The target was 4-hydroxybenzoyl-CoA thioesterase from Actinomycetes, and the binder was a 79-residue minibinder. Every structure here was computed, and every effect on binding is a prediction rather than a measurement.

Target sequence: MPPESADRPTSRDFPVHWPVSTRWTDNDMFGHLNNAVYYALFDTAINGWINTTVDVDPVSAPWLGVVAESGCQYFAELRFPDPLTVGLSVARLGNSSVTYRLALFERDAVQVAAIGHWVHVYVDRSTRRPVPIPEAIRSLLETARVE

Starting binder: HNLNKKNYTRKELEQMVRDYLEDKAPYQQLQKQYEQLVKAGKATPEIIAGYKRRAADFQKYERQLMSDPQFVKVLKELQ

Backbone model:
């Protein structure tokens, strides 16, 4: 059973708010956002926040942030054209890995419609072995850390 | 009410037009399919409710876009 709404995080628990967009075709046959789209929105928000804030070229970088784990819990349905925002926090910051806590909610809502988690591991682009999180990225992640 | 309201760039407007046209085609196909079901007497209550919700969402989106003169101008230029 999903947690009661009083036990859920709110949008205010997430230091980063990233606006995300949907398309009419993102709705399923019942007129609600397809569950897979939630994952695409989380991915977009994480990468958009990093790539917009840190001056790195992801095509030429000698490292990659790869997804090691992800998950989502759904509490309320959303749909296009609801104006949507991803809330993002860094729950754990390791040497090579970062765990994000995420939420999806209507713009300005306190109650979140979904929460998720996302684990990135930074690896060497050629060998795929773990590497330390690049310093520019680590500095950004520290600003969103929530204990 | 905000004197420094942000306008869309040309690149943003072009993307909005492309997204709209890409969504409009499957919407028009859905409309045709729905009309065929109604004409044949095969539109169940569930089919009717689902169509109405999806159509209302598209029509609201379309009205919002068409109310923006910049969007309309770029739409005409790209067609």
């Amino acid at each position: 059973m999903p947690p009661e709404s009083a036990d859920r995080p709110t949008s205010r628990d997430f230091p980063v708010h990233w606006p995300v967009s949907t398309r009419w075709t993102d709705n399923d046959m019942f007129g609600h956002l397809n569950n897979a789209v939630y994952y695409a929105l989380f991915d977009t928000a994480i990468n958009g926040w990093i790539n917009t804030t840190v001056d790195v070229d992801p095509v030429s970088a000698p490292w990659l942030g790869v997804v090691a784990e992800s998950g989502c819990q759904y509490f309320a349905e959303l749909r296009f054209p609801d104006p949507l925002t991803v809330g993002l926090s860094v729950a754990r910051l390791g040497n090579s890995s970062v765990t994000y806590r995420l939420a999806l909610f209507e713009r300005d809502a306190v109650q979140v419609a979904a929460i998720g988690h996302w684990v990135h591991v930074y690896v060497d682009r050629s060998t795929r072995r773990p590497v330390p999180i690049p310093e520019a990225i680590r500095s950004l992640l520290e600003t969103a850390r929530v204990e | 009410h905000n004197l420094n309201k942000k306008n869309y760039t040309r690149k943003e407007l072009e993307q909005m037009v492309r997204d709209y046209l890409e969504d409009k085609a499957p919407y028009q196909q859905l409309q045709k399919q729905y009309e065929q079901l109604v004409k044949a007497g095969k539109a169940t209550p569930e089919i009717i409710a689902g169509y109405k919700r999806r159509a209302a969402d598209f029509q609201k989106y379309e009205r919002q876009l068409m109310s923006d003169p910049q969007f309309v101008k770029v739409l005409k230029e790209l067609q």

The site combined two stretches of the target, mostly loop. One ran from S21 to H32, with W24 and T25 in a helix, and the other from R79 to P83, with R107 nearby. In the starting model, the binder's first helix met target R23, W24 and T25, while its second reached W24, M29 to G31, and R79 to P81. Each variant was built on the incumbent, the best design up to that point, and compared with it.

## Variant 1: N2D

Binder N2, in the N-terminal loop, had no lasting contact with the target. For the N2D variant, predicted affinity stayed about level with that of the starting design, which remained the incumbent. The aspartate formed a salt bridge with target R107. An exposed ion pair on a flexible end may earn little, since water already serves both charges well.

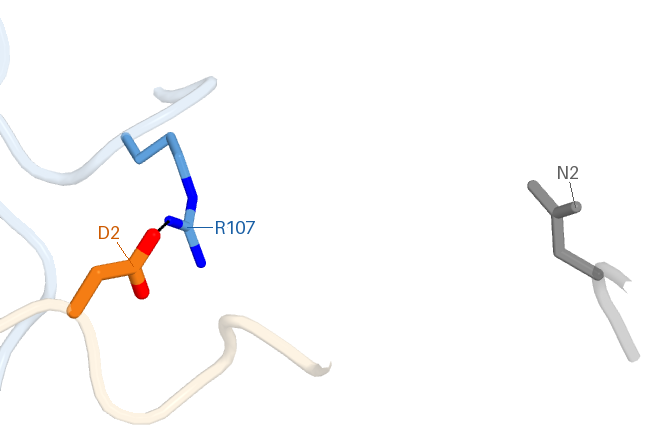
The N2D swap near target R107, with the old binder laid onto the new pose, the old side chain gray, the new one orange and the target's residues blue. Only one of the repeated predictions is pictured each time, with dashes for its possible hydrogen bonds; only those that persist from model to model count as bonds in the text.

## Variant 2: Q64M

Binder Q64, on the second helix, made no consistent contact with the target. Q64M left modelled binding essentially unchanged and was not kept. The methionine found no partner either. Elsewhere, binder H1 gained a backbone hydrogen bond to target S21 and binder L3 settled against target F80, to no evident benefit.

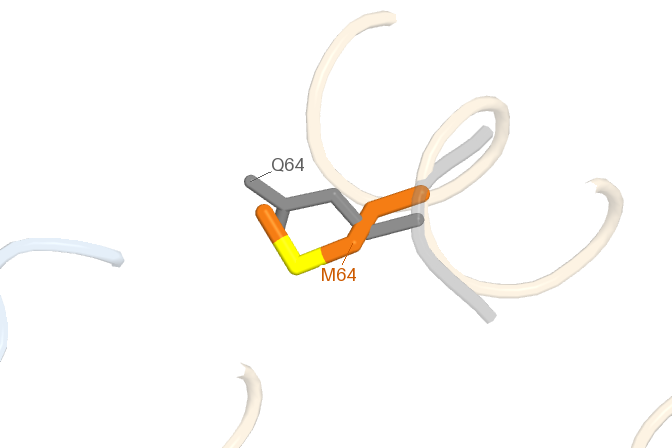
The Q64M swap, with no target residue close enough to be drawn.

## Variant 3: D19P, P26V, D57F

On the first helix, binder D19 lay against target R23 and binder P26 against target W24. On the second, D57 touched target R79 and P81 and formed a salt bridge with R79. The three swaps together appeared to leave predicted affinity lower, and they were dropped.

No reliable bound arrangement emerged. Proline lacks the backbone NH that a helix uses for hydrogen bonding, and phenylalanine may have been too bulky at 57, but no single swap could be blamed.

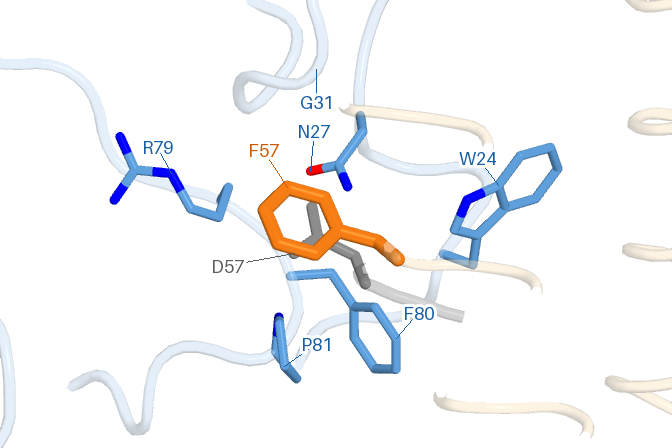
The D57F swap among target W24, N27, G31, R79, F80 and P81.

## Variant 4: N2D, D57A, E62Q

Binder D57 held the salt bridge to target R79 and touched P81, whereas binder N2 and E62, the latter on the second helix, had no regular partners. This combination was predicted to be a tighter binder, and it became the incumbent.

A57 only grazed target W24, N27, F80 and P81, and D2 and Q62 made no lasting contact. Binder K60 and Y61 now rested on target P81, while binder R54 stopped leaning on W24. A small residue at 57 may have let the helix settle against the P81 loop. N2D had been neutral alone, but D57A and E62Q were never separated. The salt bridge to R79 was evidently dispensable.

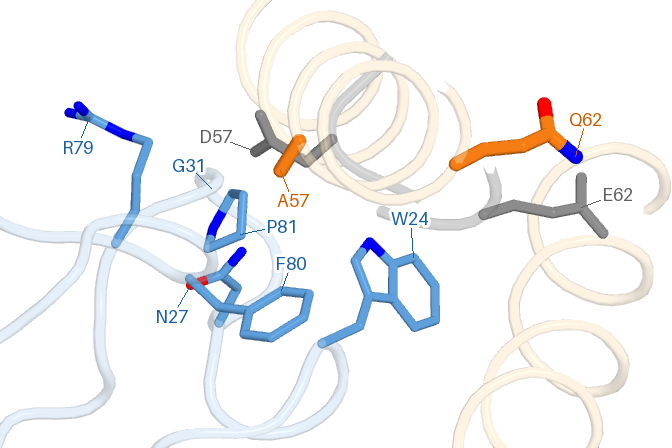
The D57A and E62Q swaps, with target W24, N27, G31, R79, F80 and P81.

## Variant 5: P26L, F58Y, Q64M

Binder P26 and F58 touched target W24 from different helices, and binder Q64 now brushed target P81. In the prediction this set outperformed the incumbent, and all three swaps were carried forward.

Y58 preserved the aromatic contact with W24, L26 lightly touched W24 and T25, and M64 had no stable partner. Binder Y61 shifted from target P81 to W24, and binder L3 gained target F80. Removing a helical proline or adding the tyrosine hydroxyl could each have helped. Q64M, neutral earlier, seemed a less likely cause.

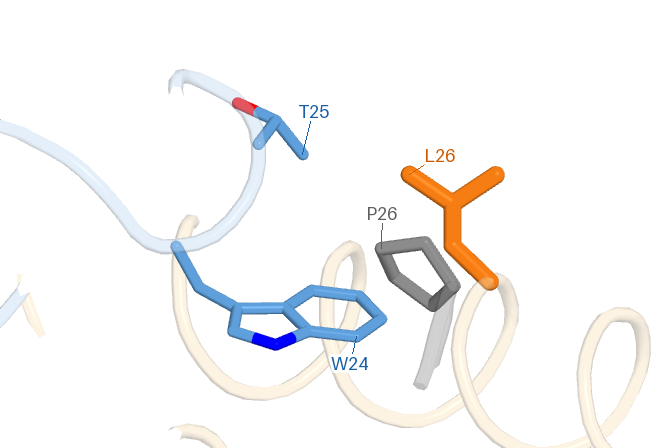
The P26L swap beside target W24 and T25.

## Variant 6: L30H

Binder L30, on the first helix, sat against target W24. For the L30H variant, computed affinity fell, so leucine stayed. Histidine still touched W24, and binder R54 even gained contact with W24 and a hydrogen bond to the backbone of target N27. The more polar imidazole was probably a poorer cover for the tryptophan ring, which the added contacts did not offset.

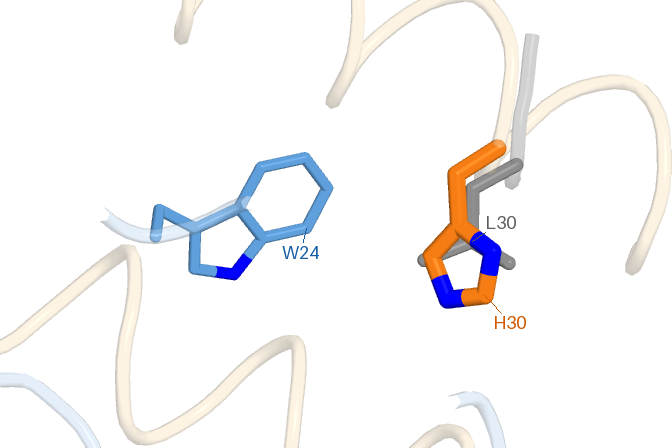
The L30H swap beside target W24.

## Variant 7: H1D, L3F, Y58V

In the N-terminal loop, binder H1 skimmed target S21 and T22, and binder L3 lay on target F80. Binder Y58 rested against target W24. These swaps greatly weakened predicted binding and were discarded.

The variant could not be placed on the target with confidence. Valine is much shorter than tyrosine and less suited to a helix, so it may have left W24 poorly covered, although the loop swaps could also have contributed.

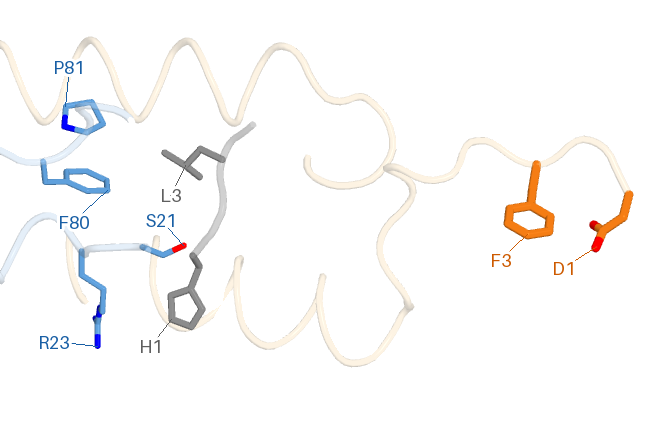
The H1D and L3F swaps near target S21, R23, F80 and P81, with the variant laid onto the earlier design's pose.

## Variant 8: L26D

Binder L26 made only glancing contact with target W24 and T25. L26D appeared to leave modelled affinity higher, and this variant took over as incumbent.

D26 formed a hydrogen bond to W24, plausibly accepting it from the indole NH. Across the interface, binder K60 gained a salt bridge with target D82, and binder M64 reached target P81. Binder E22 lost its salt bridge to target R23, and binder R54 lost its backbone hydrogen bond to W24 and its contact with target D28. The gain belonged to this one swap, probably through both the new bond and a small resettling of the binder.

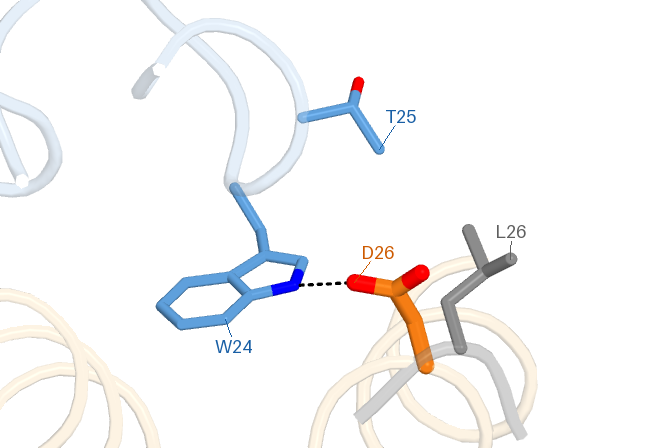
The L26D swap beside target W24 and T25.

## Variant 9: V74T

Binder V74, on the third helix, did not engage the target. With V74T, the binder was predicted to be about as tight as the incumbent, and the swap was not adopted. Threonine made no contact either, and a similarly shaped side chain away from the interface presumably changed little.

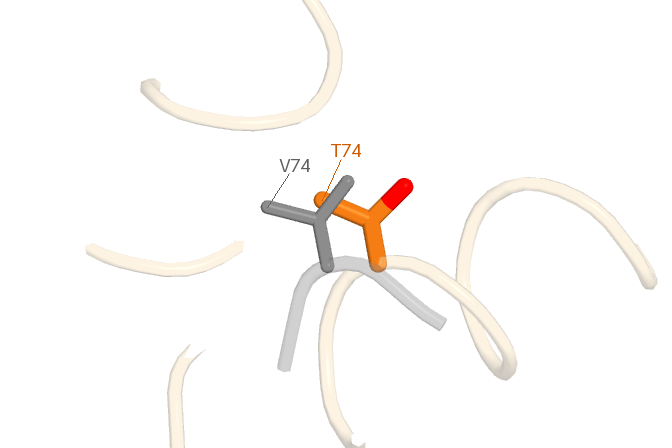
The V74T swap, with no target residue near enough to be drawn.

## Variant 10: G50L

Binder G50, on the second helix, lightly touched target M29, F30 and G31. G50L underperformed the incumbent by a wide margin in the prediction, and glycine stayed. Leucine lay against F30, but binder E46 lost its own contact with that ring. Glycine's lack of a side chain probably allowed the helix to approach this loop closely, and leucine got in the way.

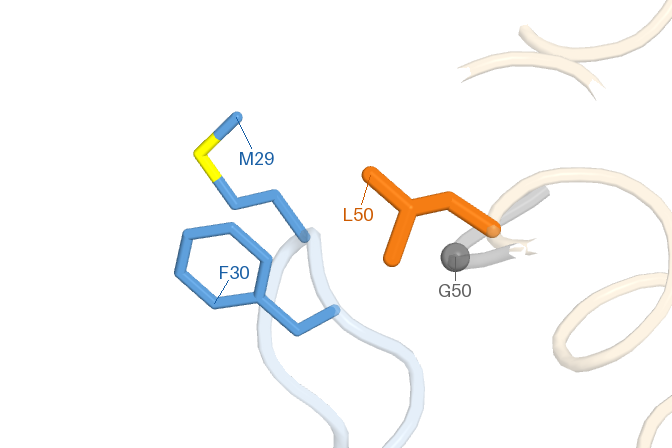
The G50L swap beside target M29 and F30.

## Variant 11: N4G

Binder N4, in the N-terminal loop, brushed target P83 and R107. For the N4G variant, expected affinity stayed roughly level, and the incumbent stood. Glycine gave up those faint contacts, while binder H1 gained a backbone hydrogen bond to target S21. The asparagine had apparently contributed little.

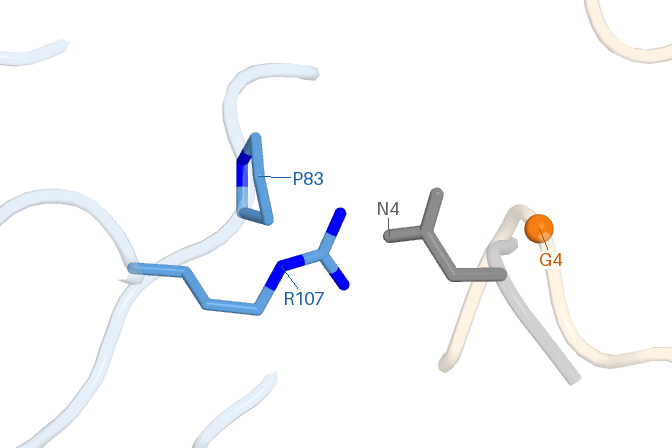
The N4G swap near target P83 and R107.

## Variant 12: D23E

Binder D23, on the first helix, sat against target W24. D23E sharply weakened computed binding and was rejected. The modelling found no dependable complex. Glutamate keeps the charge and adds just one methylene, which suggested that the fit here depended closely on side-chain length.

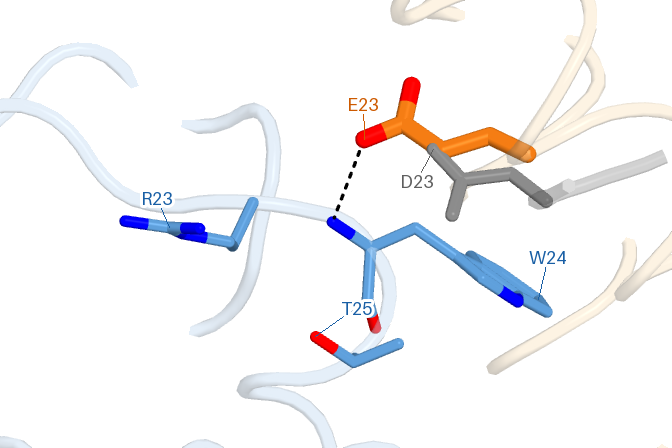
The D23E swap beside target R23, W24 and T25.

## Variant 13: D2S, R53Q, K60W

Binder D2 made a backbone hydrogen bond to target S21. On the second helix, R53 hydrogen-bonded to the backbone of target F30 and touched H32, despite lying near the like charge of target R79. Binder K60 rested on target P81 and paired with D82. These swaps appeared to leave predicted affinity far lower, and none was kept.

No trustworthy pose remained to inspect. Glutamine may have fallen short of the F30 backbone, and tryptophan could not form the salt bridge, but their effects could not be separated from each other or from D2S.

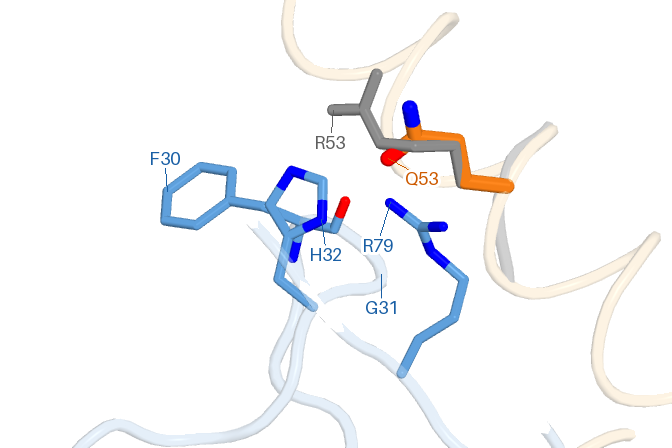
The R53Q swap near target F30, G31, H32 and R79, with the variant laid onto the earlier design's pose.

## Variant 14: Y61E

Binder Y61, on the second helix, lay against target F80 and P81. Y61E was predicted to give a far looser binder, so tyrosine was retained. The position of the bound variant was uncertain. The likely cause was the exchange of a broad ring, well suited to phenylalanine and proline, for a charge that is costly to bury.

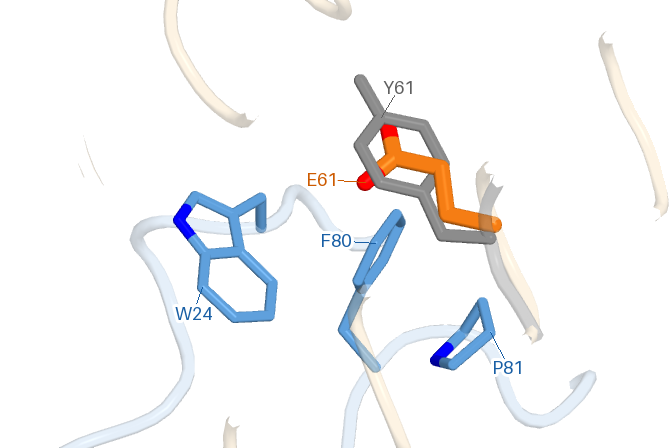
The Y61E swap near target W24, F80 and P81, with the variant laid onto the earlier design's pose.

## Variant 15: L3F, R53E, A57T

Binder L3 touched target F80, binder R53 held the target's F30 backbone and H32, and binder A57 grazed target W24, N27, F80 and P81. This set stood far below the incumbent in predicted binding and was set aside.

F3 still met F80, but E53 touched only target G31, so removing the like charge near R79 did not rescue the set. T57 hydrogen-bonded to W24, while binder D26 lost its bond to that residue. The binder's K60 salt bridge and M64 contact also vanished, as E22 and R54 regained older contacts. This looked like a reversal of the resettling seen with L26D, though the responsible swap was not isolated.

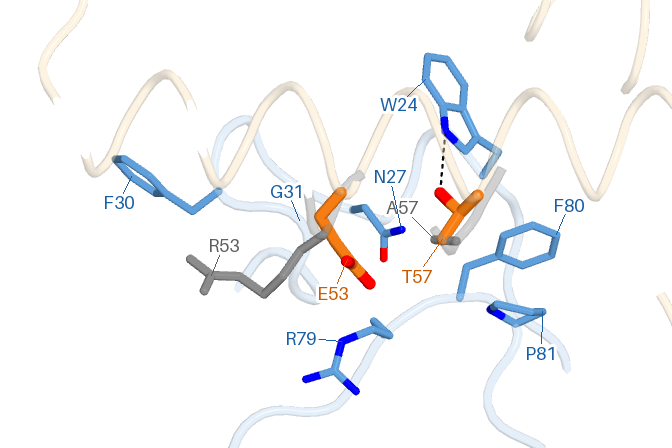
The R53E and A57T swaps among target W24, N27, F30, G31, R79, F80 and P81.

## Variant 16: D26N, Y27W, K60V

Binder D26 hydrogen-bonded to target W24, its neighbour Y27 leaned on the same residue, and binder K60 engaged target P81 and D82. For this variant, predicted affinity fell steeply, and the incumbent stayed.

W27 still touched W24 and V60 still touched P81, but N26 had no lasting partner and the salt bridge to D82 was gone. Binder M64 left P81, while binder R53 gained a hydrogen bond to target H32. The lost polar links offered a plausible explanation, although the larger ring at 27 may also have mattered.

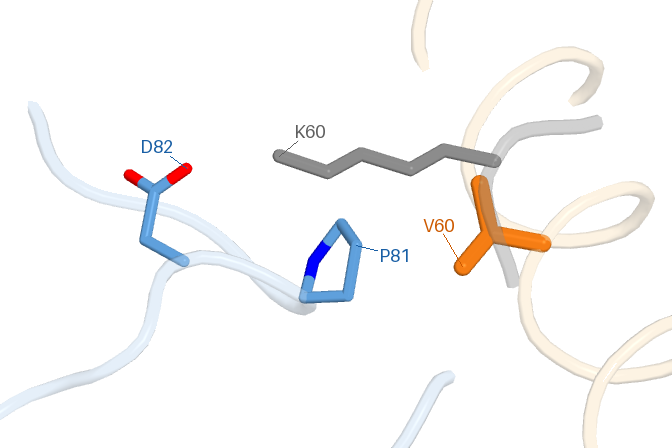
The K60V swap beside target P81 and D82.

## The resulting design

The best design was variant 8, which differed from the start by N2D, P26D, D57A, F58Y, E62Q and Q64M. It was predicted to bind far better than the starting design, with a confidently modelled interface.

Final binder: HDLNKKNYTRKELEQMVRDYLEDKADYQQLQKQYEQLVKAGKATPEIIAGYKRRAAAYQKYQRMLMSDPQFVKVLKELQ

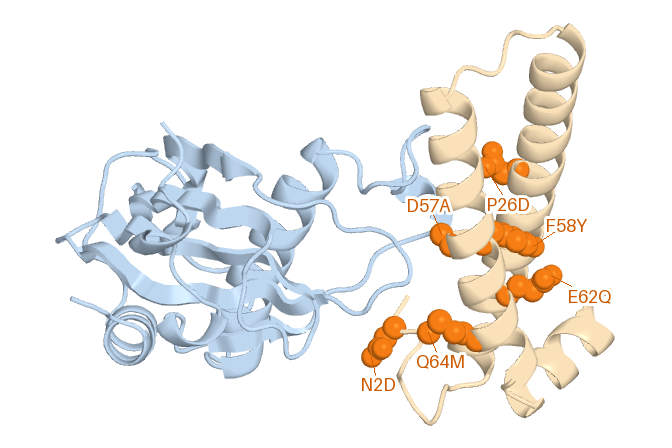
The whole final complex, with the target pale blue, the binder pale orange and the side chains that differ from the start shown as orange spheres.

## What the target wanted

The predictions favored a close enclosure of target W24, with a short aspartate at binder position 23, a hydrogen-bonding aspartate at 26, leucine at 30, and aromatic rings at 27 and 58. Along target M29 to H32, they favored glycine at binder position 50, with E46, R53 and R54 meeting the loop. At target F80 to D82, they favored an aromatic ring at binder position 61 and lysine at 60, supported by L3 and M64, with a small residue at 57. The preferences at 27, 53, 57, 58 and 60 came only from combined swaps and were less certain.

The clearest things to avoid were a longer side chain at 23, histidine at 30, bulk at 50 and an acid in place of the ring at 61. Single swaps at 2, 4, 64 and 74 made little predicted difference. Overall, the predictions favored side chains that fitted closely around W24 and the neighbouring loops, and an added contact alone was no guarantee of a gain.